# Designing a minibinder against ribosomal protein eL31

The target is the large ribosomal subunit protein eL31 from Euryarchaeota.

Target sequence: MAEELERTYVIPLRKVKNVKRTIRAPRAIREVQNFLMKHMKAEEVKIDASINEFIWERGIQKIPSKVKVIAVKDEEGIVRATLAEN

Starting binder: SKEDEINLKIHLETASQFLRRYPEYKEEAEESPEGRARFERFLRILKNFLRDFGEFLEELKNQ

This is the structural model for those sequences.
Amino acid sequence: MAEELERTYVIPLRKVKNVKRTIRAPRAIREVQNFLMKHMKAEEVKIDASINEFIWERGIQKIPSKVKVIAVKDEEGIVRATLAEN
Amino acid sequence: SKEDEINLKIHLETASQFLRRYPEYKEEAEESPEGRARFERFLRILKNFLRDFGEFLEELKNQ
Repeated sequence: MAEELERTYVIPLRKVKNVKRTIRAPRAIREVQNFLMKHMKAEEVKIDASINEFIWERGIQKIPSKVKVIAVKDEEGIVRATLAEN
Repeated sequence: SKEDEINLKIHLETASQFLRRYPEYKEEAEESPEGRARFERFLRILKNFLRDFGEFLEELKNQ
């Protein structure tokens, strides 16, 4: 039976807070992508604007310590992630 | 550097998403008070992003 793979993850971002200010948010985005590529065995991850809005909401110094996402891997192997309720 | 190139690409992708969302938020703001609140929140987020992206670009220029 072919099935759409949907998973909910809580992705820790604490280690990203150790990098310099101007790269924290893009590093957090990259961490989300890397996490999903690894855990869902995908080579392409497309994140929804909701995740970017969450990470950038409190400015450069206050990225969140974690992000909860709903990720769906389609038949082509592309993972699309949206912000879960936080 | 390679790290800077990756970070720039991510900034540009984020900017592209926010630019696509802007007219959607603006239209929602005209339809309801809830839409207006979401648009105002989005504008604060966009302001933070543009400030931070500008600082990132200045750091690249000074390397």

All structures and effects on binding here are computed, not measured, and may be mistaken.

## Helix 1 beside target P26 to R30

The binder change I10V is predicted to be harmless. Valine, one carbon shorter, keeps isoleucine's packing against target P26, I29 and R30, so this patch seems to accept either branched hydrophobic residue. With nothing gained, the starting binder remains the working design.

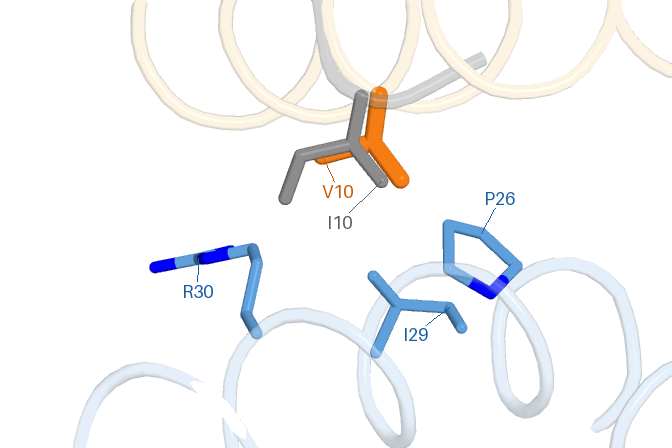
I10V beside target P26, I29 and R30, with the old side chain gray, the new one orange and target residues blue. Dashes in these pictures mark polar contacts in a single prediction; the discussion ignores those that don't recur across predictions.

Together, E3T, Y25R and E55W are predicted to weaken binding. Binder E3 originally forms salt bridges with target R27 and R30, and binder Y25 hydrogen-bonds to target E53. The variant cannot be placed reliably, but removing an acid from beside the arginines is a plausible cost.

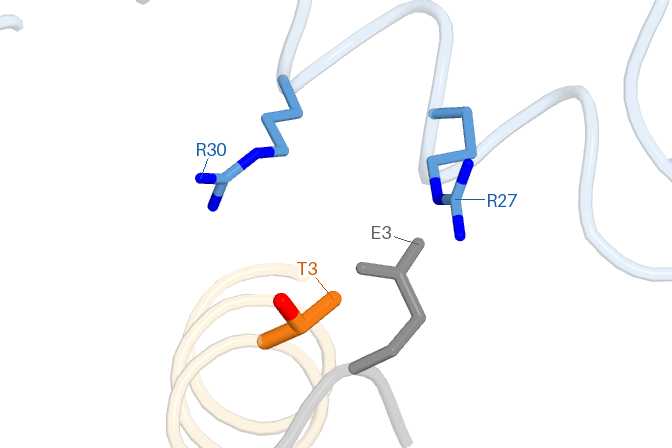
E3T with target R27 and R30.

## Around target N52 and E53

The combination E3Q, F18S and R41Y is predicted to destabilize the complex severely. It removes the charges that pair with target R27, R30 and E57, along with the ring lying against target N52 and E53. No dependable pose emerges, and any of these losses could matter.

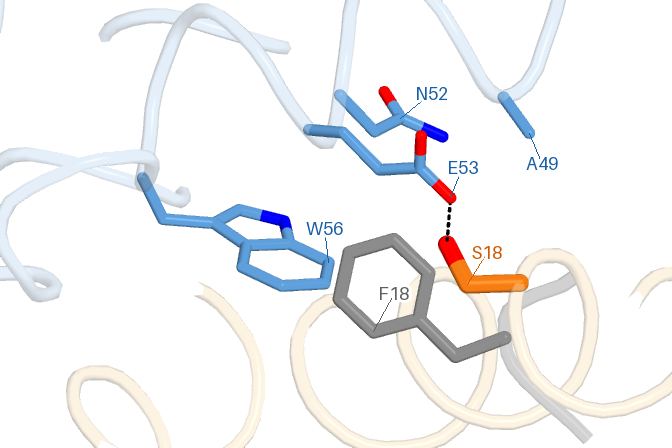
F18S with target A49, N52, E53 and W56.

F18N with F42H is predicted to diminish binding greatly. Binder F42 only grazes target E53, so it may chiefly support the binder's own fold. Making both phenylalanines polar could disturb fold and interface alike, though the new arrangement is uncertain.

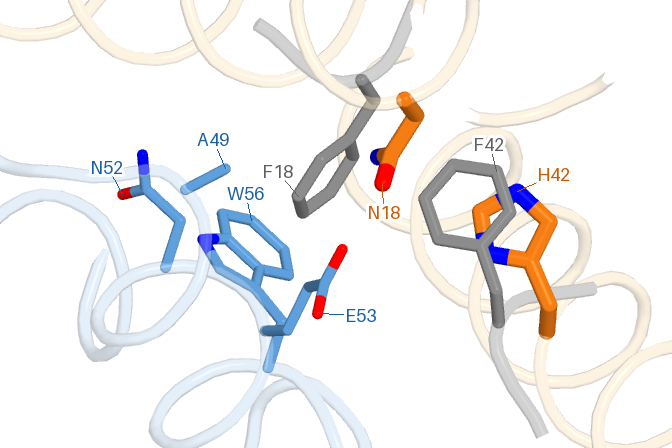
F18N and F42H near target N52, E53 and W56.

Pairing F42N with E59Q is predicted to be very harmful. Again the binder's placement is unclear. The result fits a structural role for F42, but glutamine also cannot keep binder E59's salt bridge to target K20.

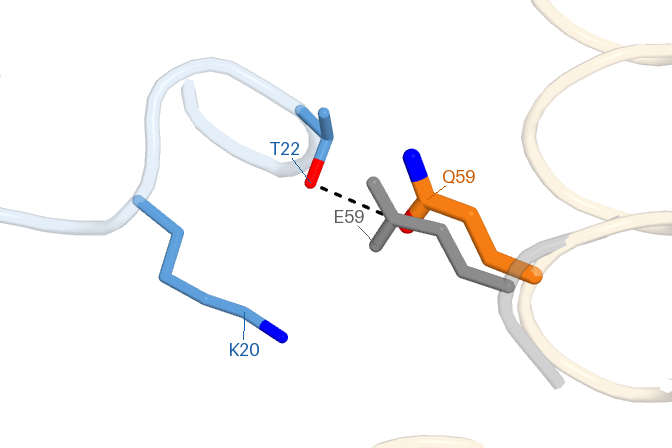
E59Q with target K20 and T22.

With Q17E alone, the modelled interface deteriorates. Glutamine hydrogen-bonds to target N52 and the backbone of target I47, whereas glutamate keeps only the packing on target A49. The two are similar in size, so the site probably needs the amide's hydrogen-bond donor. The working design is still the starting binder.

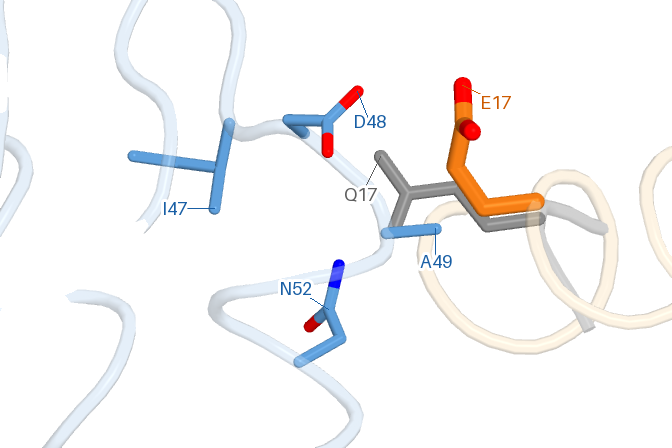
Q17E with target I47, D48, A49 and N52.

## The target loop at T22

H11R is predicted to boost binding greatly. Histidine rests against target P26 and W56; arginine keeps the P26 contact and hydrogen-bonds to the backbone of target T22. Its long reach and donor groups apparently outweigh losses elsewhere, including binder E3's salt bridge to target R30. R11 enters the working design.

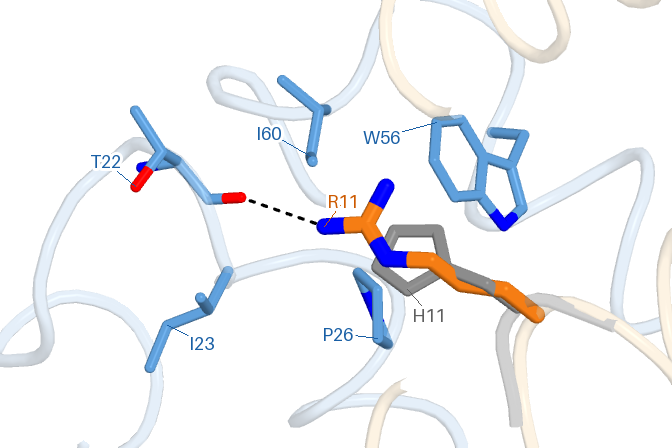
H11R with target T22, P26 and W56.

R11F plus T14K is predicted to weaken binding sharply. Phenylalanine cannot supply the bond to target T22, and a long lysine may fit poorly where threonine hydrogen-bonds to target N52. Without a trustworthy pose, both explanations remain tentative.

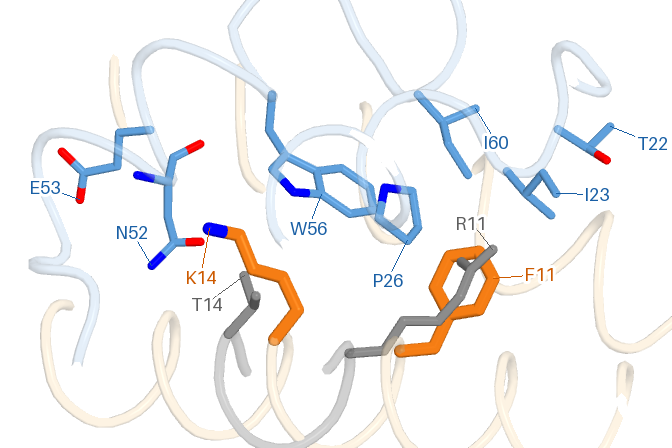
R11F and T14K near target T22, P26 and N52.

## The flanks at target R30 and I60

The modelled interface improves with N7D and S16K, and both are kept. Binder residue 7 touches target P26 before and after, while residue 16 has no lasting target contact. Binder E3 regains its salt bridge to target R30, but the changed residues' own contacts do not explain the gain.

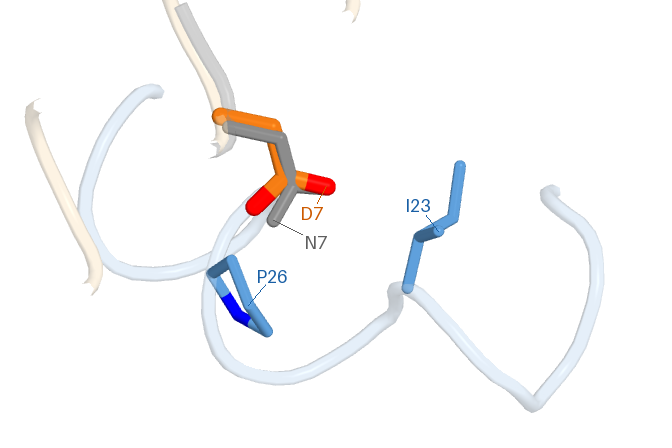
N7D with target I23 and P26.

I6E, L12Q and D52T together are predicted to strengthen binding, and all join the working design. Binder E6 preserves isoleucine's packing on target R30 and adds a salt bridge to it. Binder T52 keeps target I60 but leaves W56, Q12 makes no steady contact, and binder N48 gains a hydrogen bond to the target I60 backbone. The added charge pair is an attractive explanation, though it is not tested alone.

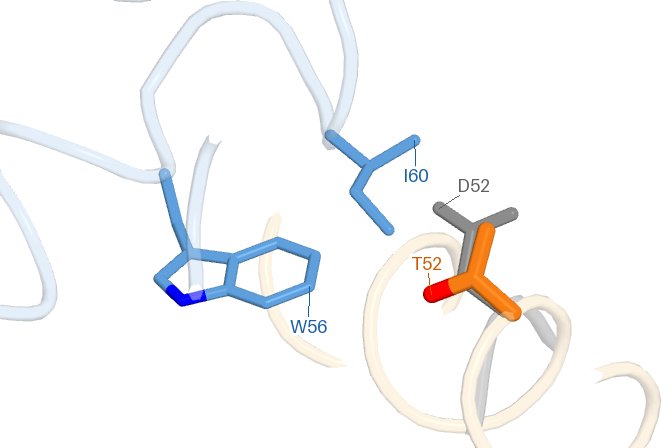
D52T with target W56 and I60.

## The middle of helix 1 and binder N48

F18H with N48L is predicted to destabilize the complex markedly. Histidine hydrogen-bonds to target N52 but gives up phenylalanine's packing there and on E53. Leucine touches target W56 and G59 but cannot make asparagine's bond to the I60 backbone. Binder R11 and T14 also lose their hydrogen bonds, and new salt bridges elsewhere apparently do not compensate.

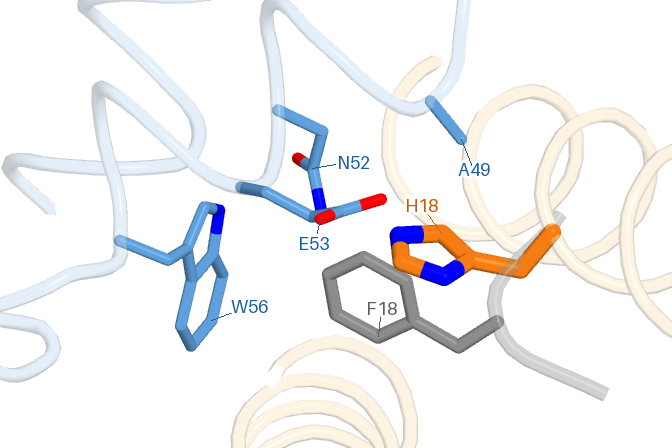
F18H with target A49, N52 and E53.

Under I10Q, F18S and N48S, the modelled interface deteriorates badly. Binder Q10 no longer reaches target R30, S18 loses steady contact altogether, and S48 merely brushes target W56, G59 and I60. The salt bridge from binder R21 to target E53 goes too. Thinner packing at several sites probably adds up.

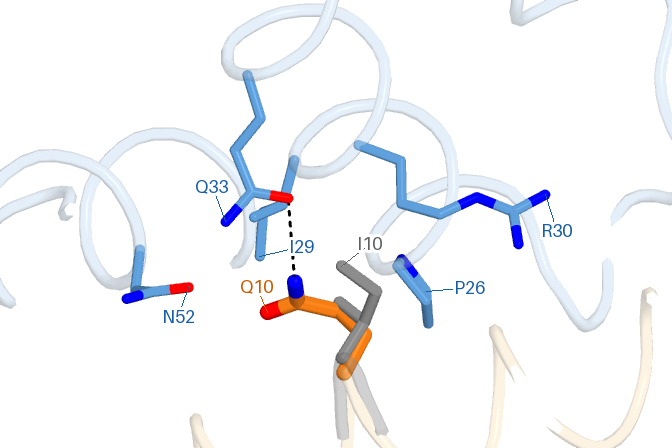
I10Q with target P26, I29 and R30.

## Between target T22 and W56

R11L combined with Q17L is predicted to be highly harmful. Binder L11 lies against target P26 and W56, and L17 against target A49, but the hydrogen bonds from these positions to target T22, I47 and N52 vanish. Hydrophobic contact seems a poor substitute for them.

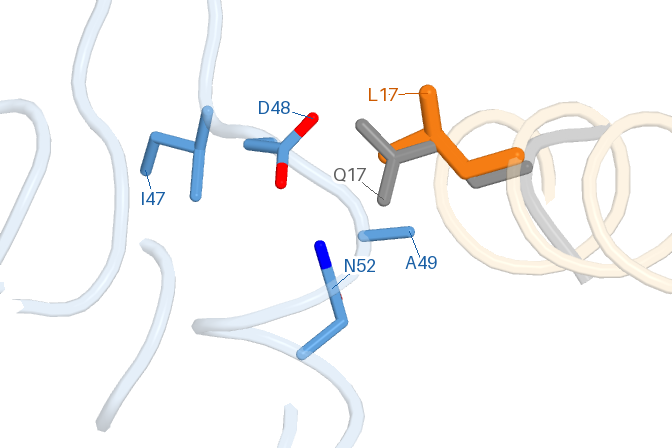
Q17L with target I47, A49 and N52.

The variant carrying R11W and F18N is predicted to diminish binding. Tryptophan spreads across target I23, P26, W56 and I60 without bonding to T22, while asparagine scarcely meets target N52. Whatever the larger ring contributes, it does not appear to cover the combined losses.

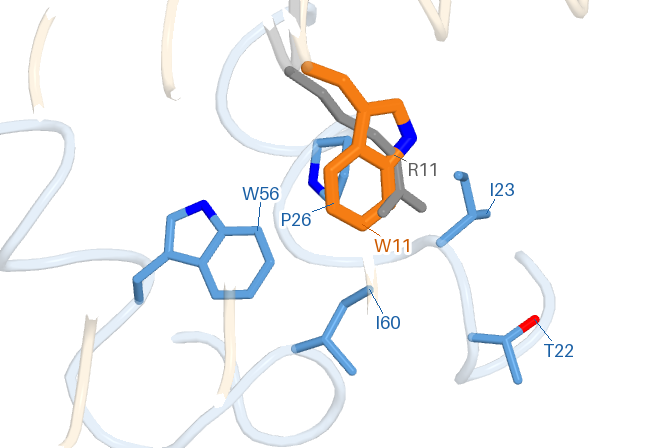
R11W with target T22, I23, P26, W56 and I60.

On its own, R11L is predicted to weaken binding. Leucine trades the target T22 hydrogen bond for contact with W56, and binder N48 loses its bond to target I60. This isolates the value of arginine, and suggests that Q17L added to the larger drop seen earlier.

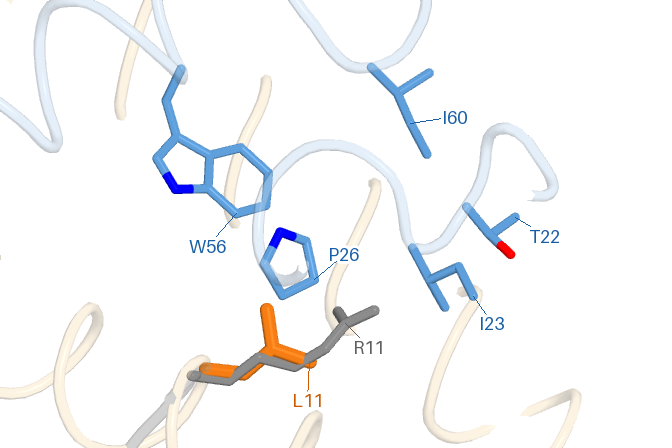
R11L with target T22, P26 and W56.

R11M, N48A and T52M are jointly predicted to destabilize the complex. Both methionines reach target W56 and alanine touches target I60, yet the hydrogen bonds to the T22 and I60 backbones are gone. Once more, nonpolar packing seems unable to replace them, and the working design stays as it is.

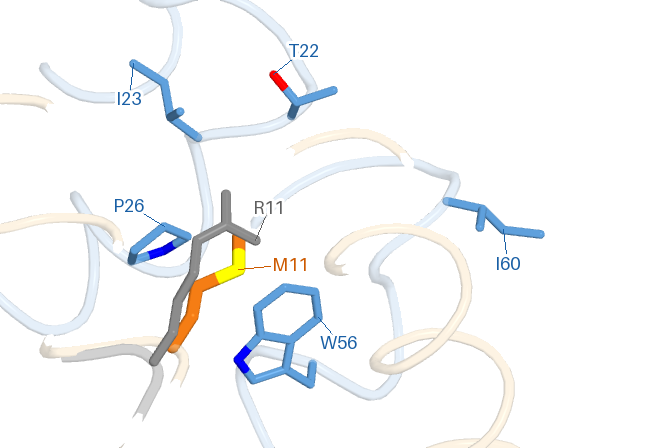
R11M with target T22, P26 and W56.

## Helix 2 across target E53 to E57

Y25F, R44E and I45Y are predicted to leave binding about the same. Binder F25 still lies against target E53 but lacks tyrosine's hydrogen bond, and E44 drops a marginal contact with target E57. Binder Y45 adds target E53 to isoleucine's contacts with W56 and E57. Gains and losses may cancel, and the changes are not kept.

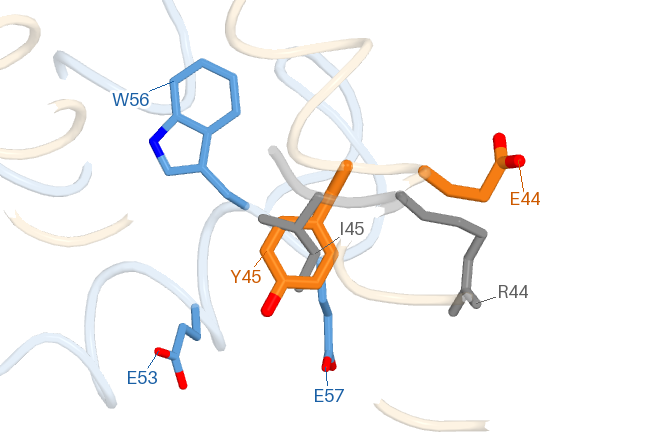
I45Y and R44E with target E53, W56 and E57.

## The whole interface

The best design carries I6E, N7D, H11R, L12Q, S16K and D52T. It is predicted to bind far better than the starting binder, through a confidently modelled interface.

Final binder: SKEDEEDLKIRQETAKQFLRRYPEYKEEAEESPEGRARFERFLRILKNFLRTFGEFLEELKNQ

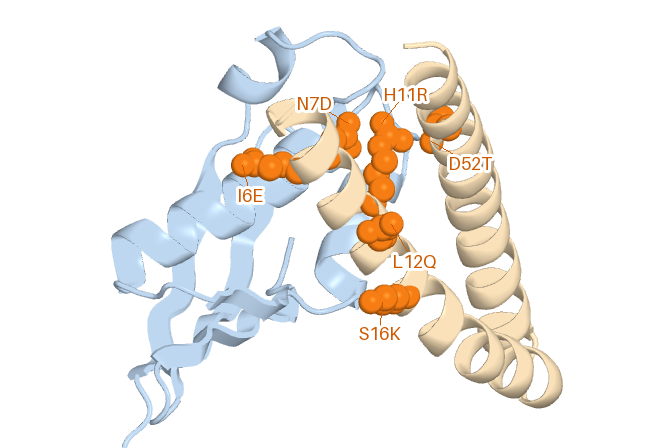
The final complex, with the target pale blue, the binder pale orange and side chains that differ from the start as orange spheres.

The predictions favor a binder that hydrogen-bonds to the target's exposed backbone. The clearest cases, each supported by a single change, are binder R11 reaching target T22 and binder Q17 reaching target I47. Binder N48 at the target I60 backbone and binder T14 at target N52 also look useful, though they are changed only alongside other residues.

Around these bonds, the favored design matches charges: binder E3 and E6 face the target's R27 and R30 patch, while binder R21 and R41 face target E53 and E57. Packing comes from isoleucine or valine at binder position 10, phenylalanine at 18, and hydrophobic side chains at 45 and 49 against target W56.

The predictions argue against an acid at binder position 17 and against exchanging backbone hydrogen bonds for more hydrophobic contact. They also discourage polar replacements for binder F18 or F42: every variant containing one fares worse, although none isolates the effect.